The target was a DUF4258 domain-containing protein from Planctomycetota.

Target sequence: MPWYEFVWNDEIVNHLAEHGVTQDEFEDVLTNGDPDMAAQSRSSDRLIQFGETAEGRRLACVYEMIDDITVLPTTAYDID

Starting antibody Fv, with heavy (H:) and light (L:) chains each numbered sequentially: VH: EVQLQQSGAELVKPGASVKLSCTASGFTSTLKSIHWVKQRPEKGLEWIGRIYLKNGRTKYDPKFQDKATITADTSSNTAYLQLSSLTSEDTAVYYCAGDRDGYLEYWGQGTTLTVSS VL: DIQMTQSPASLSASVGETVTITCRASGNIYGVLAWYQQKQGKSPQLLVYNAKKLEDGVPSRFSGSGSGTQYSLKINSLQPEDFGSYYCQHYLTAPFTFGGGTKLEIK

The two are predicted to dock like this:
């Protein structure tokens, strides 16, 4: 299980809320995920972790790594 | 609501060590970290470091790394700041502060440390 | 490590005036910046978090703004209880450094 420190700003919190995604859901997907399985964008520093919340909701969580443990979330959306 | 209560004022001699405490009460399950902040007389705030209460991980400002040790006892909801090899430069008020999301929402009342020969 | 440069270091103003305090970060902090007020002899108190959000109970005459490396705290129509010291702080990555502070005094 990776150890992450998440950086949440208002813009991202509000953006996730527009998609009905909470901070806890986002953090759970990344914390329970395998970082070696994260997809990487060819044109940016963005990473995508796919996962499932405790309620069975399937999400794609998009983020950047600021350093080796610090996560800057960018967006999330349902994947079904 | 979280309240932070700090230990009482300390008067110590140079070269000694001291251990300051900060006890959390109230809705402490929302509390993520305890931070320690130094304020010398007529000076600004200096961030010393923090401890995550869930797992005991610490981070320090490099300038305090050889001076300060932060620990916690989760059974008593208490964080500690140990300062070693005290000099007159360590005379200050020390605050503990708590966060949920990185910003310091809860502040203790401060503990005055005086280092005097 | 990110350093915070706060200005002015001191400021004199009259009740009813509007003042602005600024902080510059040495690198992008993505809006994760807080403002604190410290009255003489008291602990600091959170005013603003995430650059623009007011803590509960903070009067609406306080407002935060900024993005990237440049941030400001504005106090409209100063009241007697607003005099004291103000500090910014980032919380992107450790060390979570404070600005040098601004002492706001009554003119």
């Amino acid at each position: 299980m990776p150890w992450y420190e998440f950086v949440w700003n208002d813009e991202i919190v509000n953006h996730l809320a527009e998609h009905g995604v909470t901070q806890d859901e986002f953090e759970d997907v990344l914390t329970n995920g395998d970082p070696d399985m994260a997809a990487q964008s060819r044109s940016s520093d963005r990473l995508i972790q796919f996962g499932e919340t405790a309620e069975g909701r399937r999400l794609a969580c998009v983020y950047e790594m600021i350093d080796d443990i610090t996560v800057l979330p960018t967006t999330a959306y349902d994947i079904d | 609501e979280v309240q932070l209560q700090q230990s009482g004022a300390e008067l110590v001699k140079p070269g000694a060590s001291v251990k300051l405490s900060c006890t959390a009460s109230g809705f402490t399950s929302t509390l993520k970290s305890i931070h320690w902040v130094k304020q010398r007389p007529e000076k600004g705030l200096e961030w010393i470091g923090r401890i995550y209460l869930k797992n005991g991980r610490t981070k320090y400002d490099p300038k305090f790394q050889d001076k300060a040790t932060i620990t916690a006892d989760t059974s008593s909801n208490t964080a500690y700041l140990q300062l070693s090899s005290l000099t007159s430069e360590d005379t200050a008020v020390y605050y503990c502060a708590g966060d949920r999301d990185g910003y310091l929402e809860y502040w203790g009342q401060g503990t005055t440390l005086t280092v005097s020969s | 490590d990110i350093q915070m440069t706060q200005s002015p270091a001191s400021l004199s103003a009259s009740v009813g005036e509007t003042v602005t305090i600024t902080c510059r970060a040495s690198g992008n902090i993505y809006g994760v910046l807080a403002w604190y007020q410290q009255k003489q002899g008291k602990s600091p108190q959170l005013l603003v978090y995430n650059a623009k959000k007011l803590e509960d109970g903070v009067p609406s005459r306080f407002s935060g703004s900024g993005s990237g490396t440049q941030y400001s705290l504005k106090i409209n129509s100063l009241q007697p209880e607003d005099f004291g010291s103000y500090y910014c702080q980032h919380y992107l990555t450790a060390p979570f450094t404070f600005g040098g502070g601004t002492k706001l005094e009554i003119k």

All structures and binding effects described here were predicted by computation, and none was measured in the laboratory.

## Round 1

L:T93R put a long, positively charged side chain into CDR-L3. The contacts of L:Thr93 were unknown, because the starting design could not be placed reliably on the target. Predicted binding was reduced, and the starting design remained the parent. The variant's placement was also uncertain, leaving no structural explanation.

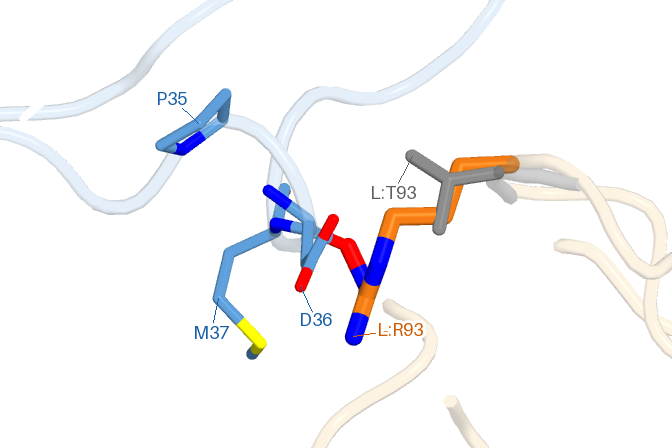
L:T93R is shown with target Pro35, Asp36 and Met37, with the old side chain in gray, the new one in orange and target residues in blue. The close-ups each come from a single predicted structure, whose polar contacts are dashed; the text follows the consensus of the predictions, so the two can differ.

## Round 2

H:R57Y/L:V32Q exchanged an arginine in CDR-H2 and a valine in CDR-L1, neither of which had assignable contacts. The pair came out ahead in the prediction and became the parent. L:Gln32 lay against target Val7 and hydrogen-bonded to the backbone of Trp8, whereas H:Tyr57 made no lasting contact. Glutamine's amide plausibly provided an anchor that valine could not, but neither replacement was tested alone here.

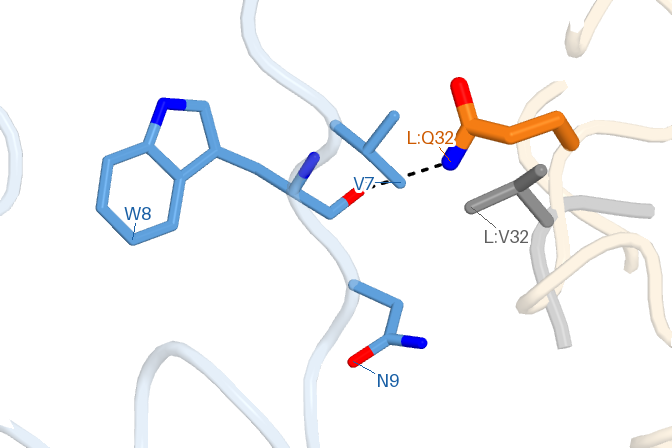
L:V32Q is shown with target Val7, Trp8 and Asn9.

## Round 3

L:L92I altered the branching of a CDR-L3 leucine that rested on target Val7 and Ile66. The variant scored below the parent and was discarded. Its position on the target was no longer well defined. Since the two residues are similarly hydrophobic, shape probably mattered: isoleucine branches closer to the backbone and may have fitted this patch less well.

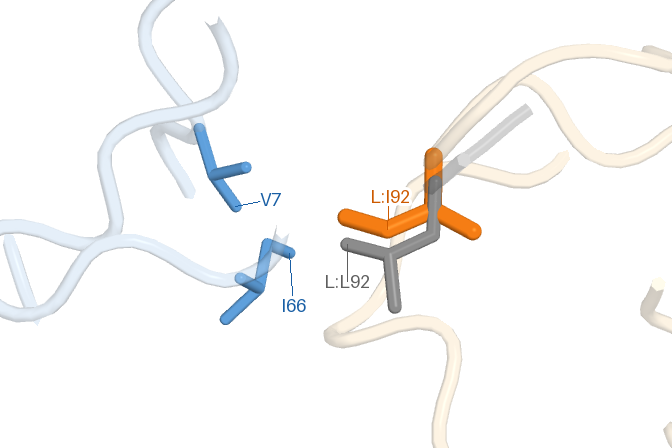
L:L92I is shown with target Val7 and Ile66.

## Round 4

L:Y30G removed a CDR-L1 ring that contacted target Leu72, at a position that also formed a backbone hydrogen bond with Asn9. Predicted binding was greatly reduced, so the tyrosine stayed. No dependable complex emerged. Glycine can still form backbone hydrogen bonds, so lost nonpolar contact and a more flexible loop were the likelier causes.

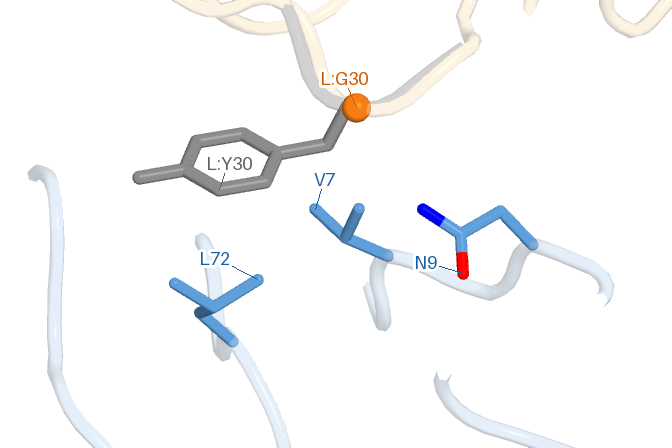
L:Y30G is shown with target Val7, Asn9 and Leu72.

## Round 5

H:Y57V placed a small, branched residue in CDR-H2, where the tyrosine had no persistent target partner. The variant was far inferior by the score and was dropped. It could not be docked with confidence. The parent's contacts did not explain so large a loss, although valine may have affected the loop's shape.

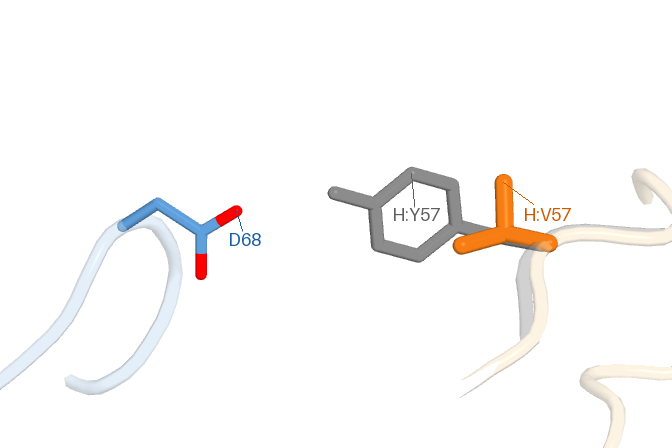
H:Y57V is shown with target Asp68.

## Round 6

H:Y57R/L:T93L restored the original CDR-H2 arginine and made a CDR-L3 position larger and nonpolar. H:Tyr57 had no consistent contact, while L:Thr93 touched target Ile66, Asp67 and Thr70. The combination was predicted to be very harmful and was rejected. The binding mode became uncertain. Leucine may have suited the partly polar site poorly, but the arginine could also have been responsible.

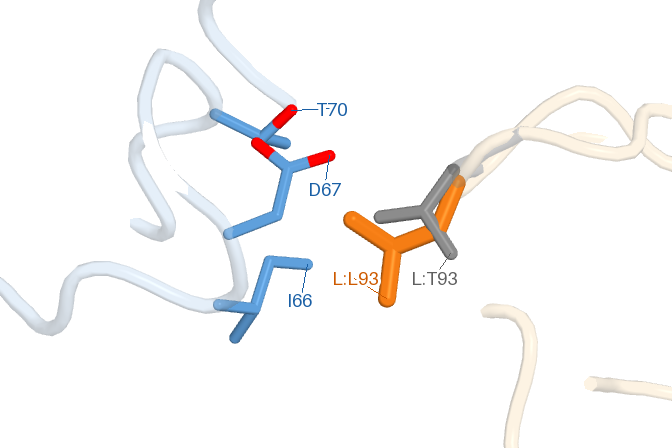
L:T93L is shown with target Ile66, Asp67 and Thr70.

## Round 7

L:G31D added a short acidic side chain to CDR-L1, at a glycine that did not regularly touch the target. Predicted binding was improved, and the variant became the parent. L:Asp31 rested against target Asn9, in the loop already held by L:Tyr30 and L:Gln32. The added contact, perhaps with some stiffening of CDR-L1, could account for the gain.

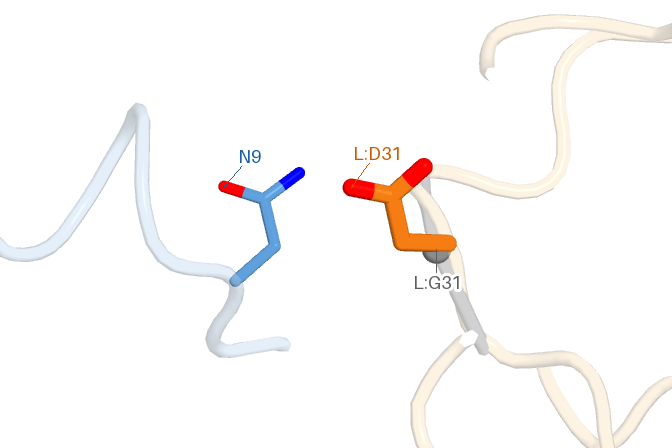
L:G31D is shown with target Asn9.

## Round 8

L:D31N converted the carboxylate beside target Asn9 into a neutral amide of similar size. This variant fell far behind in the prediction, and aspartate was retained. The antibody shifted on the target, and L:Asn31 only grazed Asn9. Charge or hydrogen-bonding pattern therefore seemed to matter beyond filling the space, although the aspartate had shown no salt bridge or hydrogen bond to the target that would explain this.

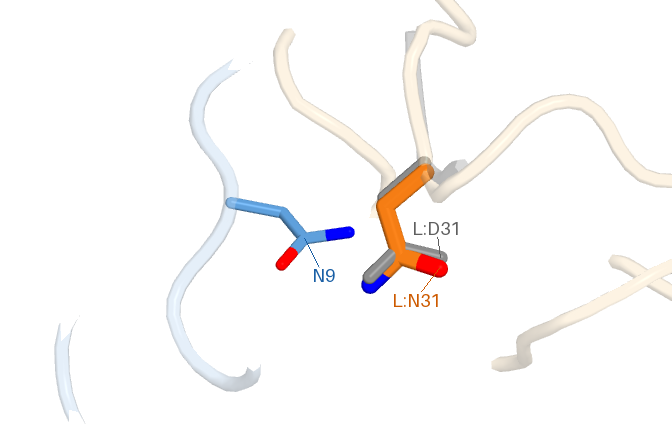
L:D31N is shown with target Asn9.

## Round 9

L:K53R/L:L92H changed the CDR-L2 lysine that formed a salt bridge with target Asp10, along with the leucine lying on Val7 and Ile66. The pair scored far below the parent and was not kept. The model gave no trustworthy arrangement of the complex. Arginine preserved the charge, whereas histidine brought a polar ring to a hydrophobic patch, making it the likelier, though unproven, cause.

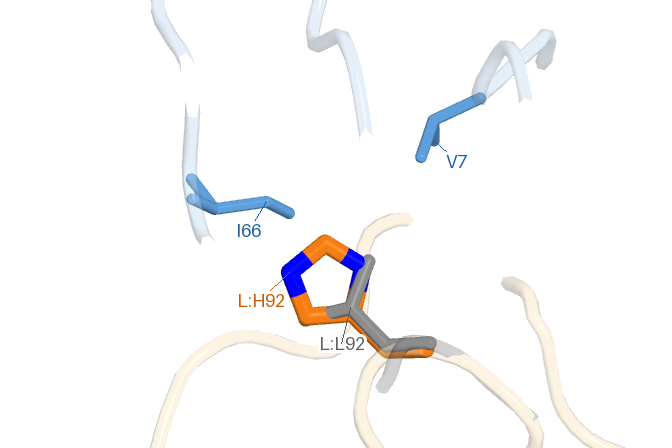
L:L92H is shown with target Val7 and Ile66.

## Round 10

H:L53F enlarged a CDR-H2 leucine that made no sustained contact with the target. Predicted binding was essentially unchanged, and the parent was kept. Phenylalanine also failed to engage the target, so its extra surface presumably had nothing to act on.

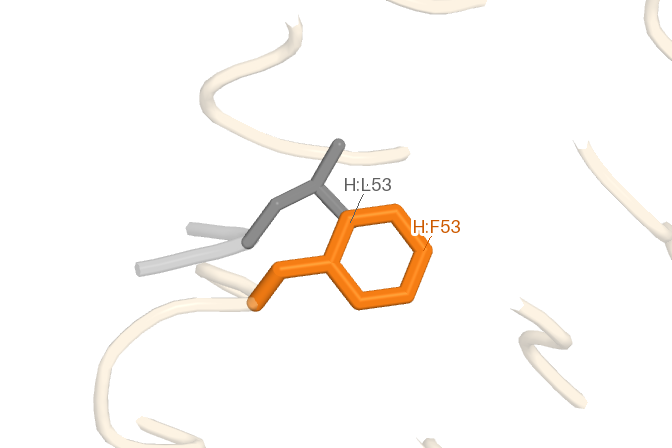
H:L53F is shown with no target residue near enough to be drawn.

## Round 11

H:K32H/H:Y52R altered two residues around target Glu5. H:Lys32 in CDR-H1 lay against it and formed a salt bridge, while H:Tyr52 in CDR-H2 touched both Glu5 and Trp3. The variant was much inferior by the score and was set aside. It had no well-defined placement. Mostly uncharged histidine probably could not sustain the salt bridge, and arginine removed a ring from beside Trp3, but the two effects were not separated.

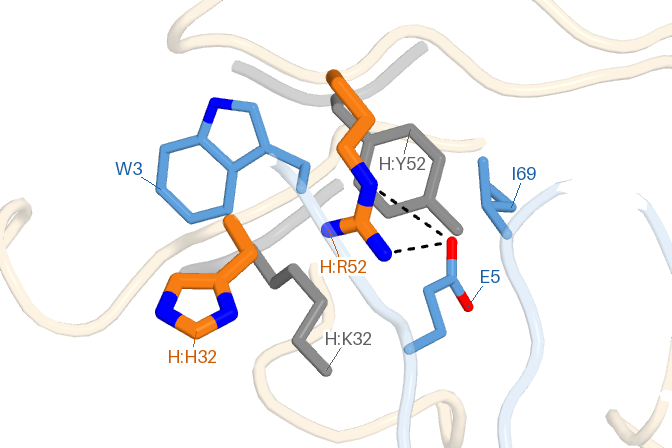
H:K32H/H:Y52R is shown with target Trp3, Glu5 and Ile69.

## Round 12

H:Y52W enlarged the aromatic residue that touched target Trp3 and Glu5. The replacement was predicted to be helpful and was carried forward. H:Trp52 kept both contacts, reached Ile69 and hydrogen-bonded to Glu5, while H:Arg50 gained a salt bridge with the same glutamate. The indole likely suited this mixed site by combining a broad nonpolar face with a hydrogen-bond donor.

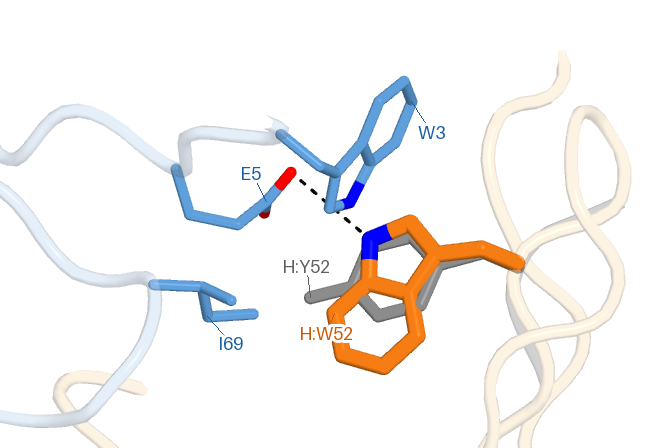
H:Y52W is shown with target Trp3, Glu5 and Ile69.

## Round 13

L:Y30R/L:L92E introduced charges at two light-chain positions. L:Tyr30 had contacted target Leu72 and formed a backbone hydrogen bond with Asn9, and L:Leu92 had covered Val7 and Ile66. Predicted binding dropped sharply, and the parent stood. The variant's orientation could not be established. Charged groups are costly to bury against aliphatic side chains, so either replacement or both could have been responsible.

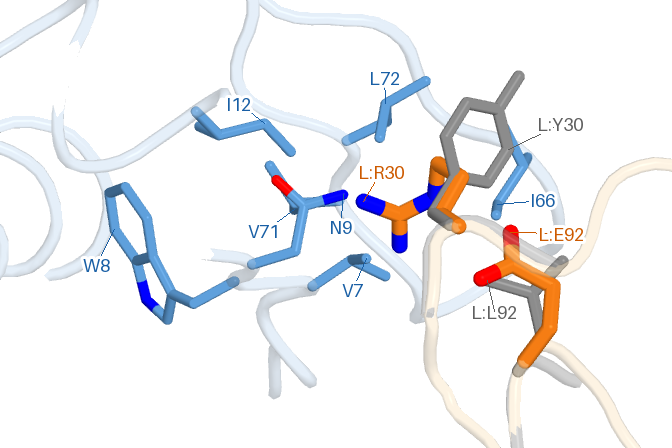
L:Y30R/L:L92E is shown with target residues including Val7, Asn9, Ile66 and Leu72.

## Round 14

L:T93N substituted another small polar residue for the threonine touching target Ile66, Asp67 and Thr70. The replacement was predicted to be harmless but offered no clear gain, so threonine was kept. L:Asn93 hydrogen-bonded to Asp67 and still touched Thr70, but no longer contacted Ile66. The new polar interaction may have roughly offset the lost nonpolar one.

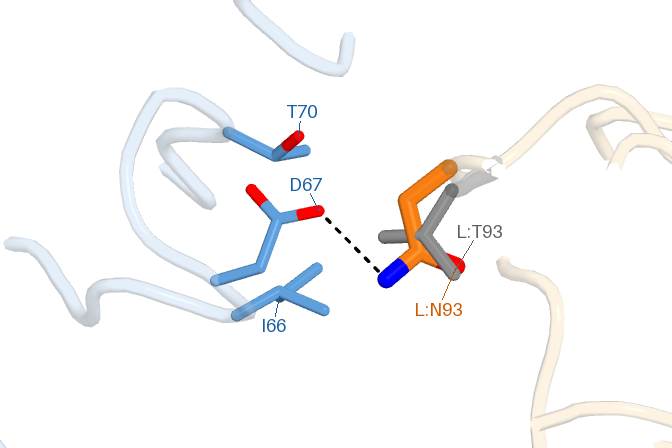
L:T93N is shown with target Ile66, Asp67 and Thr70.

## Round 15

H:W52Y/H:N55M changed two CDR-H2 residues that touched target Trp3. H:Trp52 had also contacted Ile69 and Glu5, hydrogen-bonding to the latter. The pair came out far behind in the prediction and was discarded. No reliable binding geometry was obtained. Returning to tyrosine presumably gave up the gain of round 12, but tyrosine had supported a defined complex before, so methionine may have added to the loss.

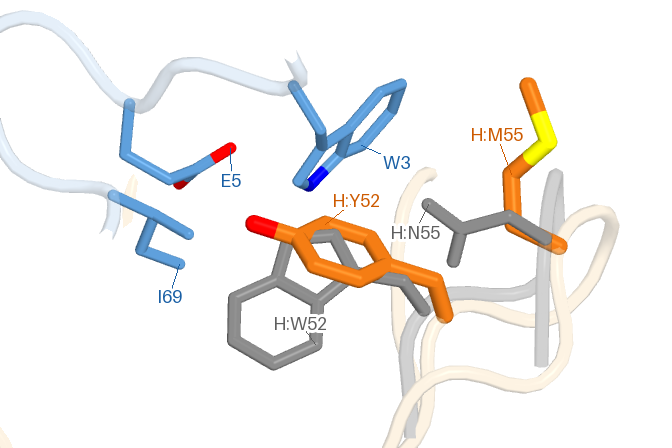
H:W52Y is shown with target Trp3, Glu5 and Ile69.

## Round 16

H:W52R put a positive charge in place of the indole that lay against target Trp3, Glu5 and Ile69 and hydrogen-bonded to Glu5. The variant scored far below the parent, and tryptophan remained. H:Arg52 touched Trp3 and formed a salt bridge with Glu5, but did not contact Ile69. Elsewhere, H:Lys32 lost its salt bridge with Glu5, and H:Tyr57 lost a contact it had by then acquired with Trp3. Arginine seemed to compete for an already paired glutamate while supplying less nonpolar surface.

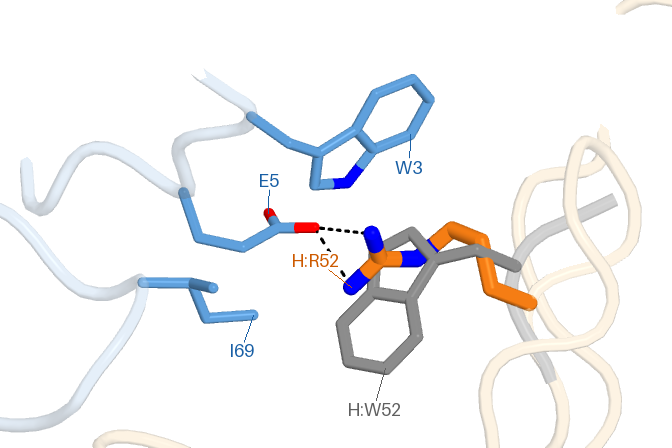
H:W52R is shown with target Trp3, Glu5 and Ile69.

## Round 17

H:G102K added a long basic side chain to CDR-H3, where glycine had no stable target contact. The variant was superior by the score and became the parent. H:Lys102 lay along target Glu5 and hydrogen-bonded to the backbone of Phe6. Unlike arginine at H:52, it formed no salt bridge with Glu5, and it probably helped by engaging more of the target strand without sacrificing an existing side chain.

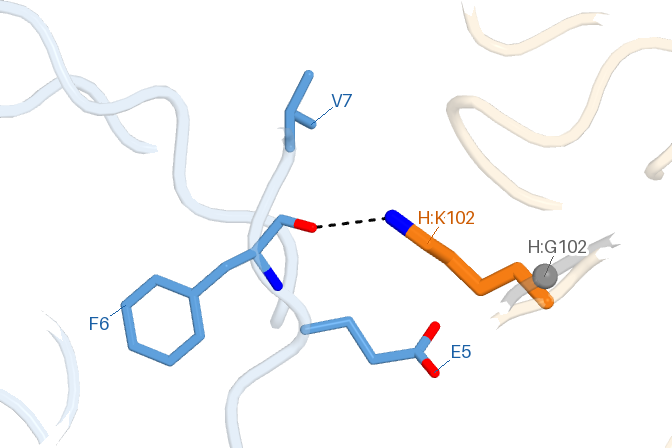
H:G102K is shown with target Glu5, Phe6 and Val7.

## Round 18

H:Y57L/L:K53R changed the tyrosine touching target Trp3 and the lysine paired with Asp10. Predicted binding was about the same, and the parent was retained. H:Leu57 maintained the Trp3 contact, and L:Arg53 maintained the salt bridge. Each apparently filled its predecessor's role, which further implicated L:L92H in the loss of round 9.

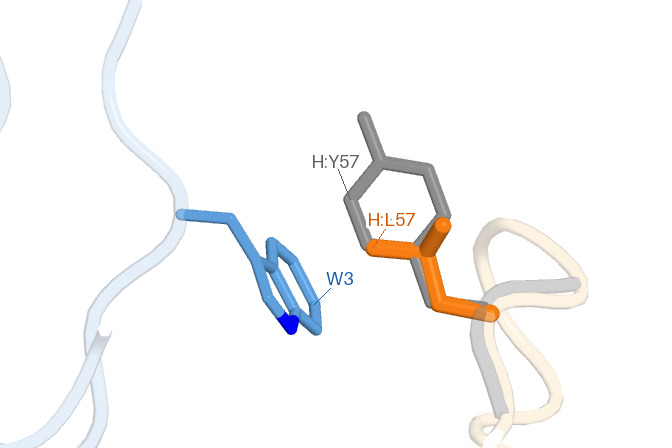
H:Y57L is shown with target Trp3.

## What the predictions favored

The best design came from round 17 and carried H:Y52W/H:R57Y/H:G102K/L:G31D/L:V32Q. It scored far above the starting design, and its interface was modelled with confidence.

Final sequence: VH: EVQLQQSGAELVKPGASVKLSCTASGFTSTLKSIHWVKQRPEKGLEWIGRIWLKNGYTKYDPKFQDKATITADTSSNTAYLQLSSLTSEDTAVYYCAGDRDKYLEYWGQGTTLTVSS VL: DIQMTQSPASLSASVGETVTITCRASGNIYDQLAWYQQKQGKSPQLLVYNAKKLEDGVPSRFSGSGSGTQYSLKINSLQPEDFGSYYCQHYLTAPFTFGGGTKLEIK

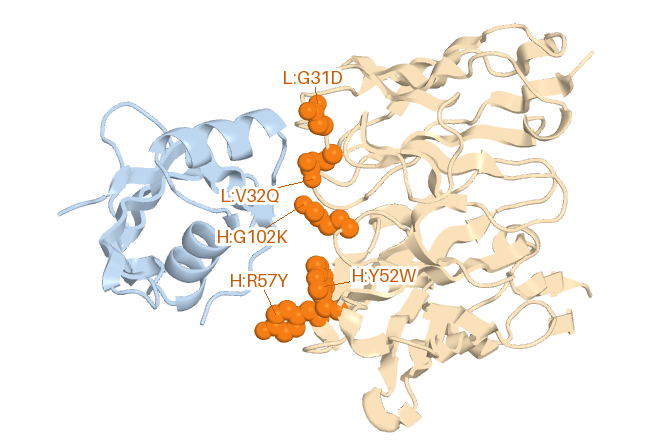
The whole final complex is shown with the target in pale blue, the binder in pale orange and side chains that differ from the start as orange spheres.

On the heavy chain, the predictions favored tryptophan at H:52, spanning target Trp3, Glu5 and Ile69, with H:Lys32 and H:Arg50 supplying positive partners for Glu5. H:Lys54, H:Asn55 and H:Tyr57 also contacted Trp3, and leucine appeared acceptable at H:57 in a paired replacement. Lysine at H:102 reached the Phe6 backbone, and H:Lys59, which was never varied, paired with Asp68.

On the light chain, they favored tyrosine at L:30 and leucine at L:92 over the hydrophobic surface formed by target Val7, Ile66 and Leu72. The target loop at Trp8 and Asn9 was matched by aspartate at L:31 and glutamine at L:32. A basic residue at L:53 complemented Asp10 in the target helix, and a small polar residue, threonine or asparagine, suited L:93 beside Asp67 and Thr70.

The predictions disfavored glycine at L:30, asparagine at L:31, isoleucine at L:92, arginine at H:52 and valine at H:57. Arginine at L:93 was also unfavorable, though tried only in the poorly placed starting design. Paired replacements further suggested avoiding polar or charged side chains over the hydrophobic patch. Although the site was acidic, added positive charge was not enough in itself: the clearest predicted gains came from adding contacts while preserving those already present.